Fitting a helical minibinder to a DUF2059 protein

A surface that mixes oily side chains with charged ones poses a double problem. A binder must cover the nonpolar parts closely enough to exclude water, yet leave no charge buried without a partner. The target here, a DUF2059 domain-containing protein from a Marinimicrobia bacterium (possibly a single domain of it), offered such a surface, with aromatic and aliphatic residues lying alongside glutamates on its helices.

Target sequence: MKKFILFLLMLSGIGLAQKDPSPLVLYWKTLNEVEKETFLMAYLTQVHETHDEMITETGHGKMTKWYFENQAETAYKILDEFEQTDISKFVHWIDEYYSERIFASRPFHEALDYAFVYSQQKGKTMMEKVESLLGDSDESGRLKMIEDE

Starting sequence of the 86-residue minibinder: MKKSTKEIIIELFRKHFRELKKVLRESEEEDLSEEETREEIEDVVEDFEADLRKELGGRKIPSPRVVRNIFVLFYYNFKENFNKLR

Predicted complex (target, then binder):
Amino acid sequence: MKKFILFLLMLSGIGLAQKDPSPLVLYWKTLNEVEKETFLMAYLTQVHETHDEMITETGHGKMTKWYFENQAETAYKILDEFEQTDISKFVHWIDEYYSERIFASRPFHEALDYAFVYSQQKGKTMMEKVESLLGDSDESGRLKMIEDE
Amino acid sequence: MKKSTKEIIIELFRKHFRELKKVLRESEEEDLSEEETREEIEDVVEDFEADLRKELGGRKIPSPRVVRNIFVLFYYNFKENFNKLR
């Protein structure tokens, strides 16, 4: 256990290089589906706790904003999305991202960004498409009357 | 009423991860020895594993070893990232 932890810590210092996957990605790939769901839930919780700690201890400086923009914002959005989308689908999309050879060593937060974008259907729902086709006026008012719920 | 396995894991992970953060701060503020700090960390991890067994009973869960590895991995990742920002 201590050797495994030390090995992972050493890799995380080096694993930011474009060629080598981070320890997070390496460990993810060893897991089965149920274990990946647990990993993902723990990861999102850890990101939330890290961001809260950065704010409390160092305020809203440059690195805290960078962490929010690059990791925490997407994690919060995915946590909110769980009401509509099962976590197993996010596991599948993350695995799909890493199944592509050119992405196989990319950081885990990039796989999360991919999965979130995919959950949003490239940024549009079917109803958002329909509203665009029907009108050029105040969408929010008319869409709410048709779509609300 | 009954929480899902996923909800229970998240709640327990959050609770015990916060306890580990307190151990790290106490270790730095009080100049605890490396051995004393390790013992406190291991106590928190043991409590986390015990709570998982208690709350998840006969439910299908990852092995305790995998849950522990995930917990420890993310704790060290947190510590490394936080130290870089100070």
């Amino acid at each position: 256990m201590k050797k495994f932890i030390l090995f992972l810590l050493m890799l995380s210092g080096i694993g930011l290089a474009q060629k080598d996957p981070s320890p997070l990605v390496l460990y993810w790939k060893t897991l089965n589906e149920v274990e990946k769901e647990t990993f993902l839930m723990a990861y999102l919780t850890q990101v939330h706790e890290t961001h809260d700690e950065m704010i409390t201890e160092t305020g809203h400086g440059k690195m805290t904003k960078w962490y929010f923009e690059n990791q925490a914002e997407t994690a919060y959005k995915i946590l909110d999305e769980f009401e509509q989308t099962d976590i197993s689908k996010f596991v599948h999309w993350i695995d799909e991202y890493y199944s592509e050879r050119i992405f196989a060593s990319r950081p885990f937060h990039e796989a999360l960004d991919y999965a979130f974008v995919y959950s949003q259907q490239k940024g549009k729902t079917m109803m958002e498409k329909v509203e665009s086709l029907l009108g050029d006026s105040d969408e929010s008012g008319r869409l709410k009357m048709i779509e609300d719920e | 009423m009954k929480k899902s396995t996923k909800e229970i894991i998240i709640e327990l992970f959050r609770k015990h991860f916060r306890e580990l953060k307190k151990v790290l701060r106490e270790s730095e503020e009080e100049d605890l020895s490396e051995e004393e700090t390790r013992e406190e960390i291991e106590d928190v991890v043991e409590d986390f594993e015990a709570d998982l067994r208690k709350e998840l009973g006969g439910r299908k869960i990852p092995s305790p070893r995998v849950v522990r590895n995930i917990f420890v991995l993310f704790y060290y990742n947190f510590k490394e990232n936080f130290n870089k920002l100070r």

All structures here, and every gain, loss or lack of change, were computed rather than measured. Each trial made replacements in the binder and was compared with the parent sequence, the best design up to that point. The starting design could not be placed reliably on the target, so its residues had no assignable contacts.

The first trial, F74A, cut an aromatic side chain in the binder's third helix down to a methyl group. It was predicted to be harmless, though no improvement, and was not kept. The placement stayed uncertain, so the result said little about what the ring could contribute in a settled interface.

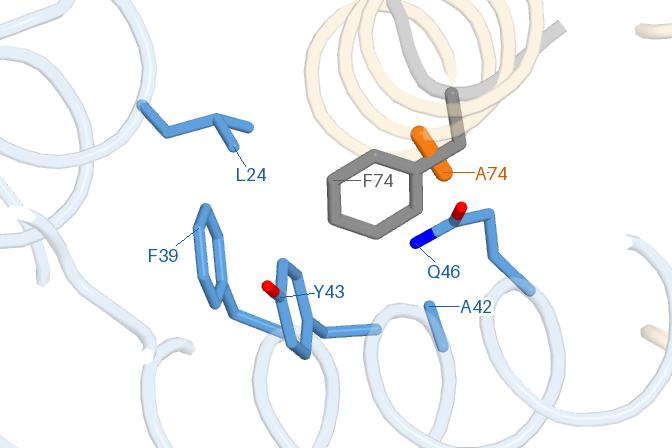
F74A, with the old side chain in gray, the new one in orange, and target residues Leu24, Phe39, Ala42, Tyr43 and Gln46 in blue. Throughout, dashed lines are the polar contacts of just the one model drawn; the text counts only contacts that most of the models share.

F13E exchanged a phenylalanine in the binder's first helix for an acid. The predicted effect was negative, and no dependable binding arrangement appeared. A carboxylate is costly to bury, which may have counted against it.

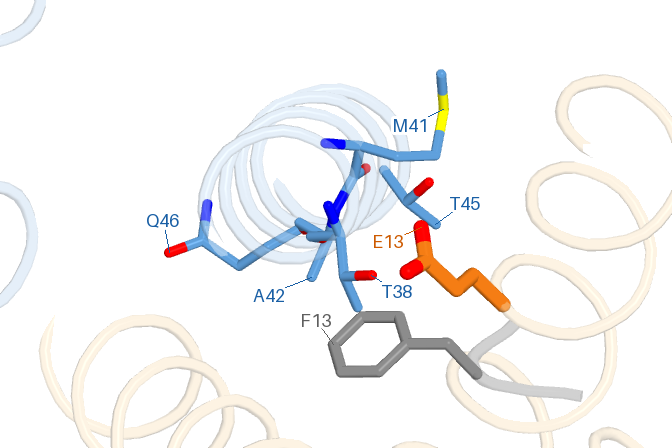
F13E, with target residues Thr38, Met41, Ala42, Thr45 and Gln46.

Farther along that helix, R25Q replaced a positive side chain with a neutral amide. This variant was predicted to bind more weakly and still lacked a definite position. Losing a positive charge may have reduced attraction to the target's acidic residues.

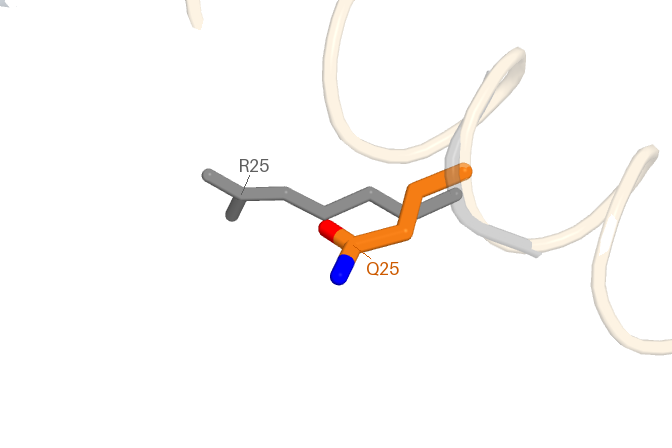
R25Q, with the old binder laid onto the new pose and no target residue near enough to draw.

R14K+N69D combined a swap of basic residues in the first helix with an amide-to-acid replacement in the third. The pair was computed to be unfavorable. With no trustworthy contacts to inspect, neither replacement could be singled out.

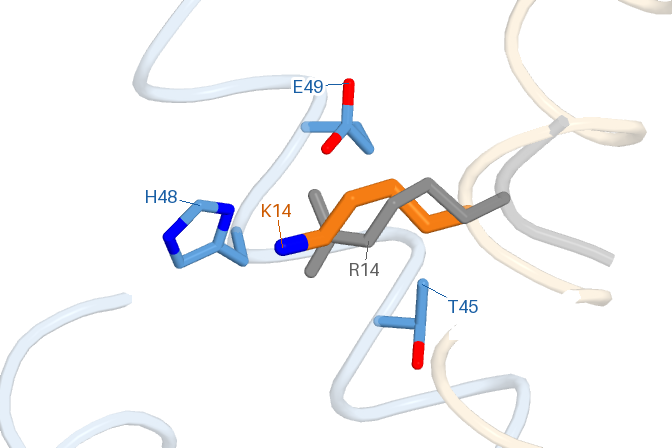
R14K, with target residues Thr45, His48 and Glu49.

F17Y added a hydroxyl group to an aromatic ring in the first helix. It was predicted to be harmful, and the complex remained ill defined. One possible reason was that the hydroxyl lost contact with water without finding a hydrogen-bonding partner.

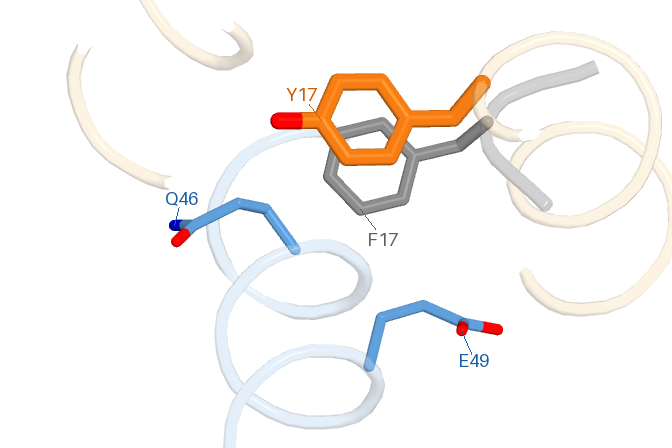
F17Y, with target residues Gln46 and Glu49.

P62L+N69L put leucines in a binder loop and in the third helix, removing a rigid proline and a polar amide. The predicted effect was negative, with the placement still unresolved. Either a looser loop or the lost polar group could have been responsible.

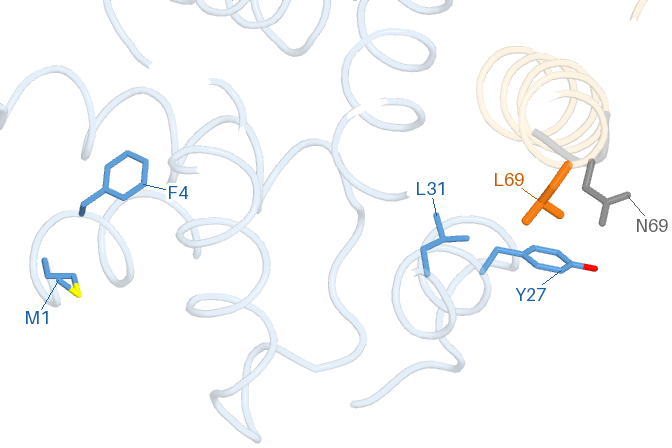
N69L, with target residues Met1, Phe4, Tyr27 and Leu31.

In the third helix, R68K kept the positive charge but traded a guanidinium group for an amine. The variant was predicted to bind more weakly. It gave no reliable contacts that could explain why.

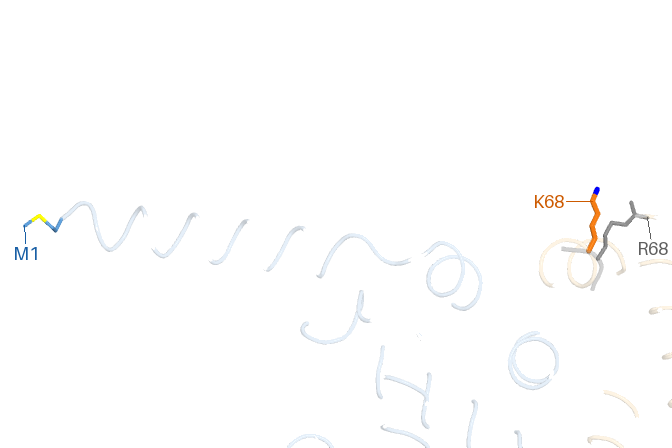
R68K, with target residue Met1.

R25L returned to the first helix with a nonpolar side chain. It was computed to be unfavorable and left the binder's position in doubt. Glutamine and leucine had now both fared worse than Arg25, suggesting that the charge they each lacked was useful.

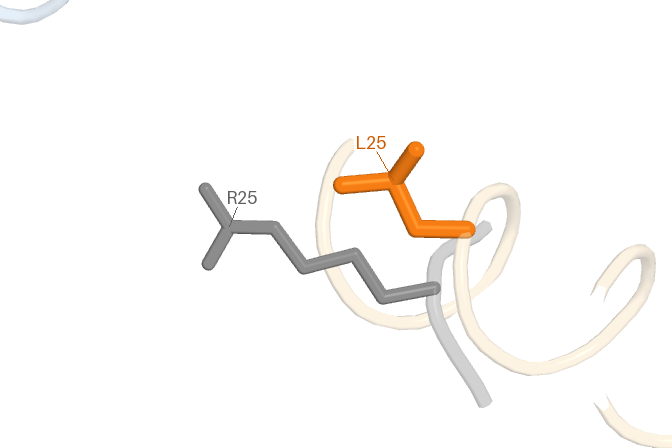
R25L, with the old binder laid onto the new pose and no target residue within drawing range.

V66M+F82N changed both ends of the third helix, lengthening one nonpolar side chain and replacing a ring with a small amide. Together they were predicted to be harmful. No credible complex emerged, and a cost at one position could have hidden a benefit at the other.

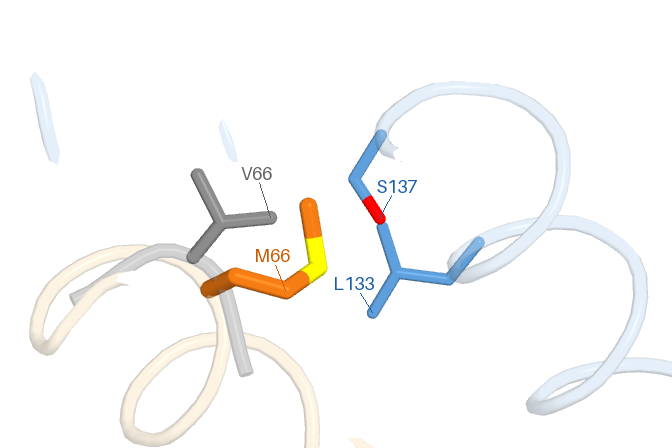
V66M, with the old binder laid onto the new pose and target residues Leu133 and Ser137 drawn.

L73K introduced a charge midway along the third helix. Weaker binding was predicted, again without a settled orientation. Lysine may have disrupted a nonpolar face of the helix that suited leucine.

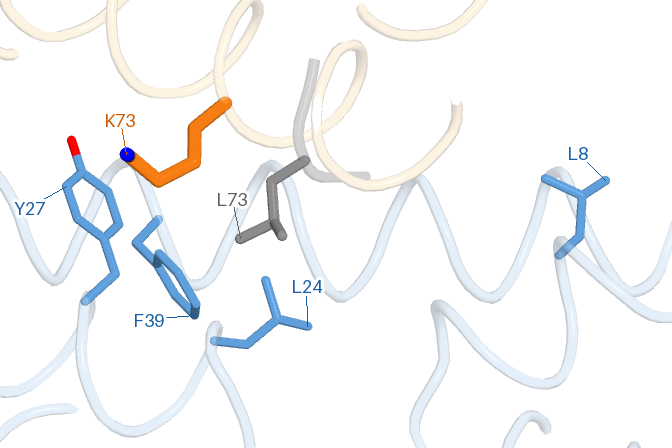
L73K, with target residues Leu8, Leu24, Tyr27 and Phe39.

R14K+Y76L paired the earlier arginine-to-lysine swap with an aromatic-to-aliphatic replacement in the third helix. The predicted effect was negative, and contacts remained uncertain. Both pairs containing Lys14 had lost ground, hinting at a preference for arginine, although R14K was never tested alone.

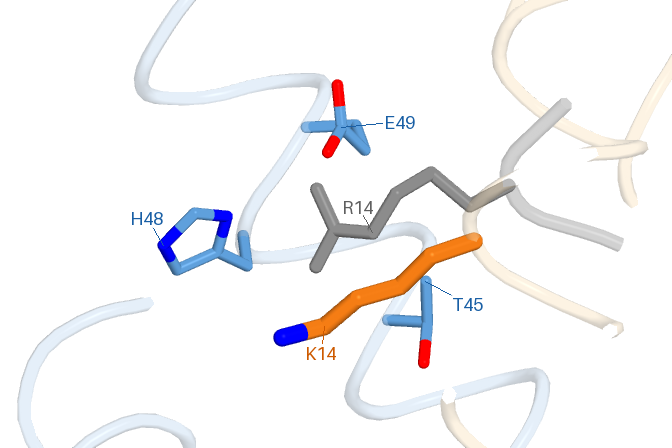
R14K, with target residues Thr45, His48 and Glu49.

K6N+V66W removed a positive charge early in the first helix and placed a bulky indole in the third. This combination was computed to be unfavorable and produced no convincing placement. Tryptophan may have been too large, or asparagine may have weakened its helix.

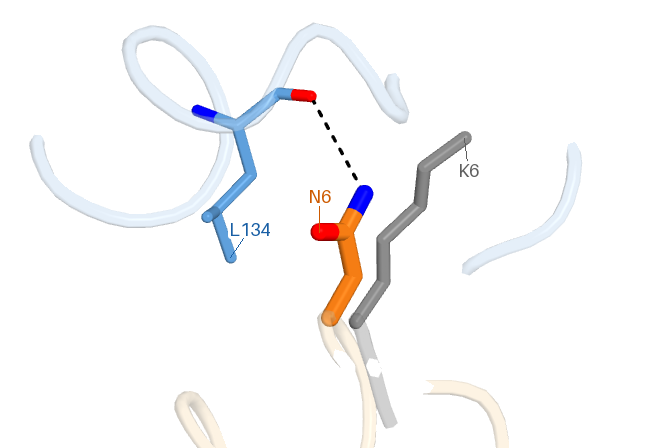
K6N, with the old binder laid onto the new pose and target residue Leu134 drawn.

R86D reversed the side-chain charge of the binder's C-terminal residue. It was predicted to be harmful. Repulsion from target acids was a plausible cause, but the arrangement was too uncertain to confirm it.

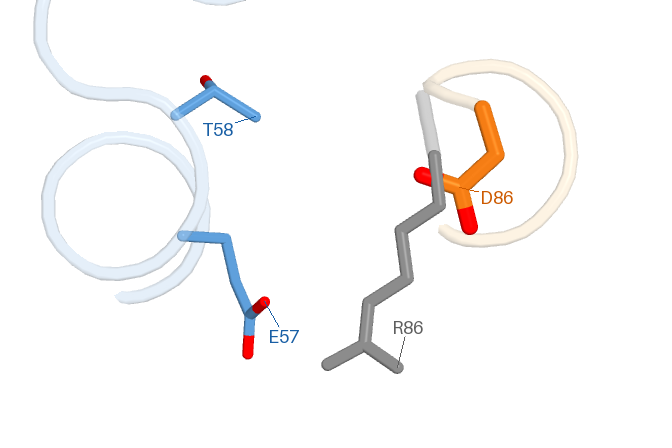
R86D, with target residues Glu57 and Thr58.

Next door, L85R replaced a leucine at the end of the third helix with arginine. The variant was predicted to bind more weakly and found no clear site. Adding positive charge thus seemed to be no general remedy, perhaps because this position needed a nonpolar group.

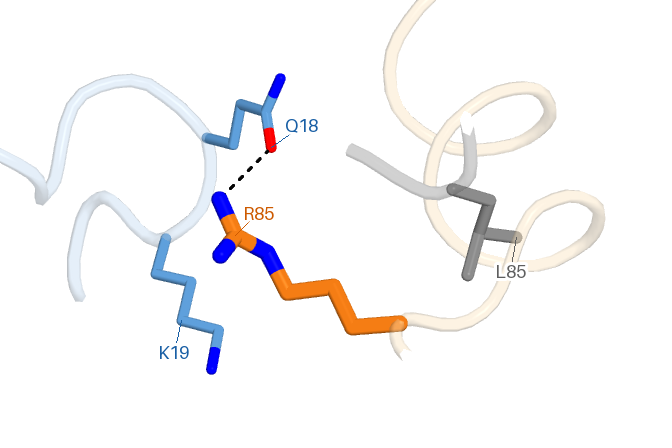
L85R, with the old binder laid onto the new pose and target residues Gln18 and Lys19 drawn.

V66L lengthened a branched side chain near the start of the third helix by one carbon. It was predicted to bind far more tightly and became the parent sequence. The binder now took up a well-defined position, with Leu66 resting against the target's Tyr27, Leu31, Glu35 and Thr38. Leucine probably filled this partly nonpolar niche better than the shorter valine, and it also favors helix formation more. Methionine and tryptophan may have fitted less well, but each had been tried only alongside another replacement.

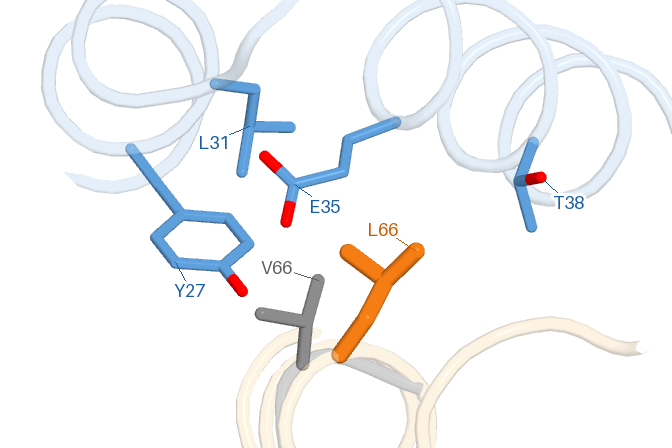
V66L, with target residues Tyr27, Leu31, Glu35 and Thr38.

K6E+N69D introduced an acid into each of the first and third helices. In the parent sequence, Lys6 lay against target Met41, while Asn69 touched target Tyr27 and formed a hydrogen bond with it. The pair was predicted to be helpful and was carried forward. Glu6 and Asp69 preserved those same contacts. Elsewhere, binder Phe13 gained contact with target Met41 and binder Phe78 with target Glu49, while binder Arg14 shifted its packing from target Glu49 to Thr45.

The contacts did not fully explain the gain. Aspartate may have accepted a stronger hydrogen bond from the tyrosine, and glutamate suits the N-terminal end of a helix, but neither replacement was isolated. N69D had also been part of an unfavorable pair, with a different partner and before Leu66 was present.

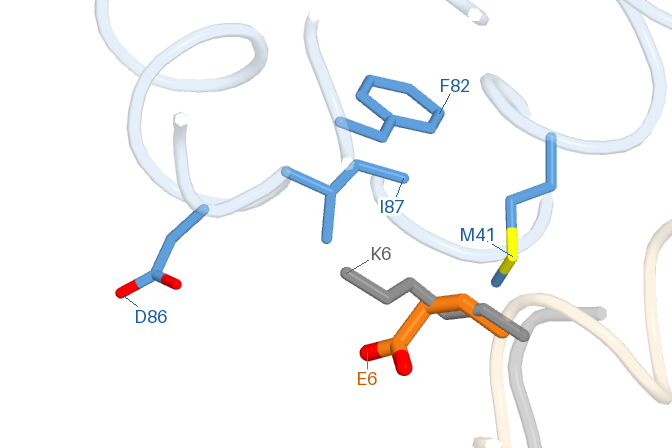
K6E, with target residues Met41, Phe82, Asp86 and Ile87.

The best design overall was K6E+V66L+N69D. It was predicted to bind far more tightly than the starting design, through a confidently modelled interface.

Final sequence: MKKSTEEIIIELFRKHFRELKKVLRESEEEDLSEEETREEIEDVVEDFEADLRKELGGRKIPSPRLVRDIFVLFYYNFKENFNKLR

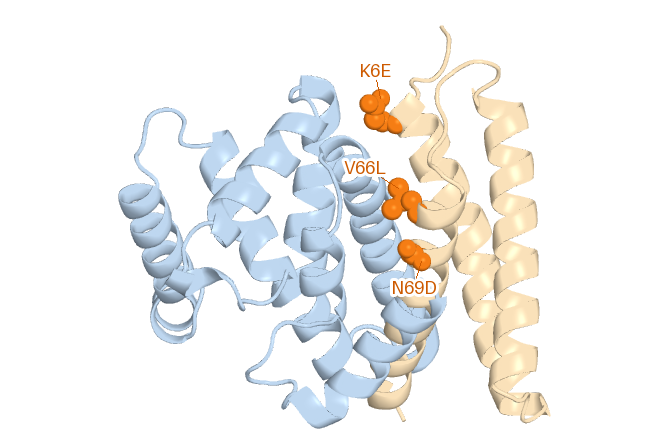
The final complex, with the target in pale blue, the binder in pale orange, and side chains that differ from the start as orange spheres.

For this target, the predictions favored two binder helices presenting a nonpolar face with polar partners at its edges. The clearest preference was for leucine at binder position 66, beside target Tyr27 and Leu31. Binder Ile70, Leu73 and Phe74 continued that face over target Phe39 and its neighbors, although the Phe74 ring was tested only before the binder had a defined position, when it made little difference. From the first helix, binder Phe13 and Phe17 covered target Ala42 and Thr45, with Ile9 and Ile10 against target Met41. At the far end, binder Phe82 met target Thr50 and Glu53, and binder Leu85 met target Met54 and Met63.

The target's acidic edge was matched by long basic side chains. Binder Arg14, Arg18 and Lys21 formed salt bridges with target Glu49, and binder Lys21 and Arg25 did so with target Glu53. Hydrogen bonds joined binder Arg14, Asp69 and Asn77 to target His48, Tyr27 and Gln46, respectively. Acids at binder positions 6 and 69 were favored as a pair.

The predictions argued against glutamate at binder position 13, tyrosine at 17, lysine at 73 and arginine at 85, each of which put a polar group where the final model had nonpolar packing. They also disfavored neutralizing Arg25, reversing the charge of Arg86 and exchanging Arg68 for lysine. These warnings all came from designs with uncertain placement, so they were less secure than the predicted preference for Leu66.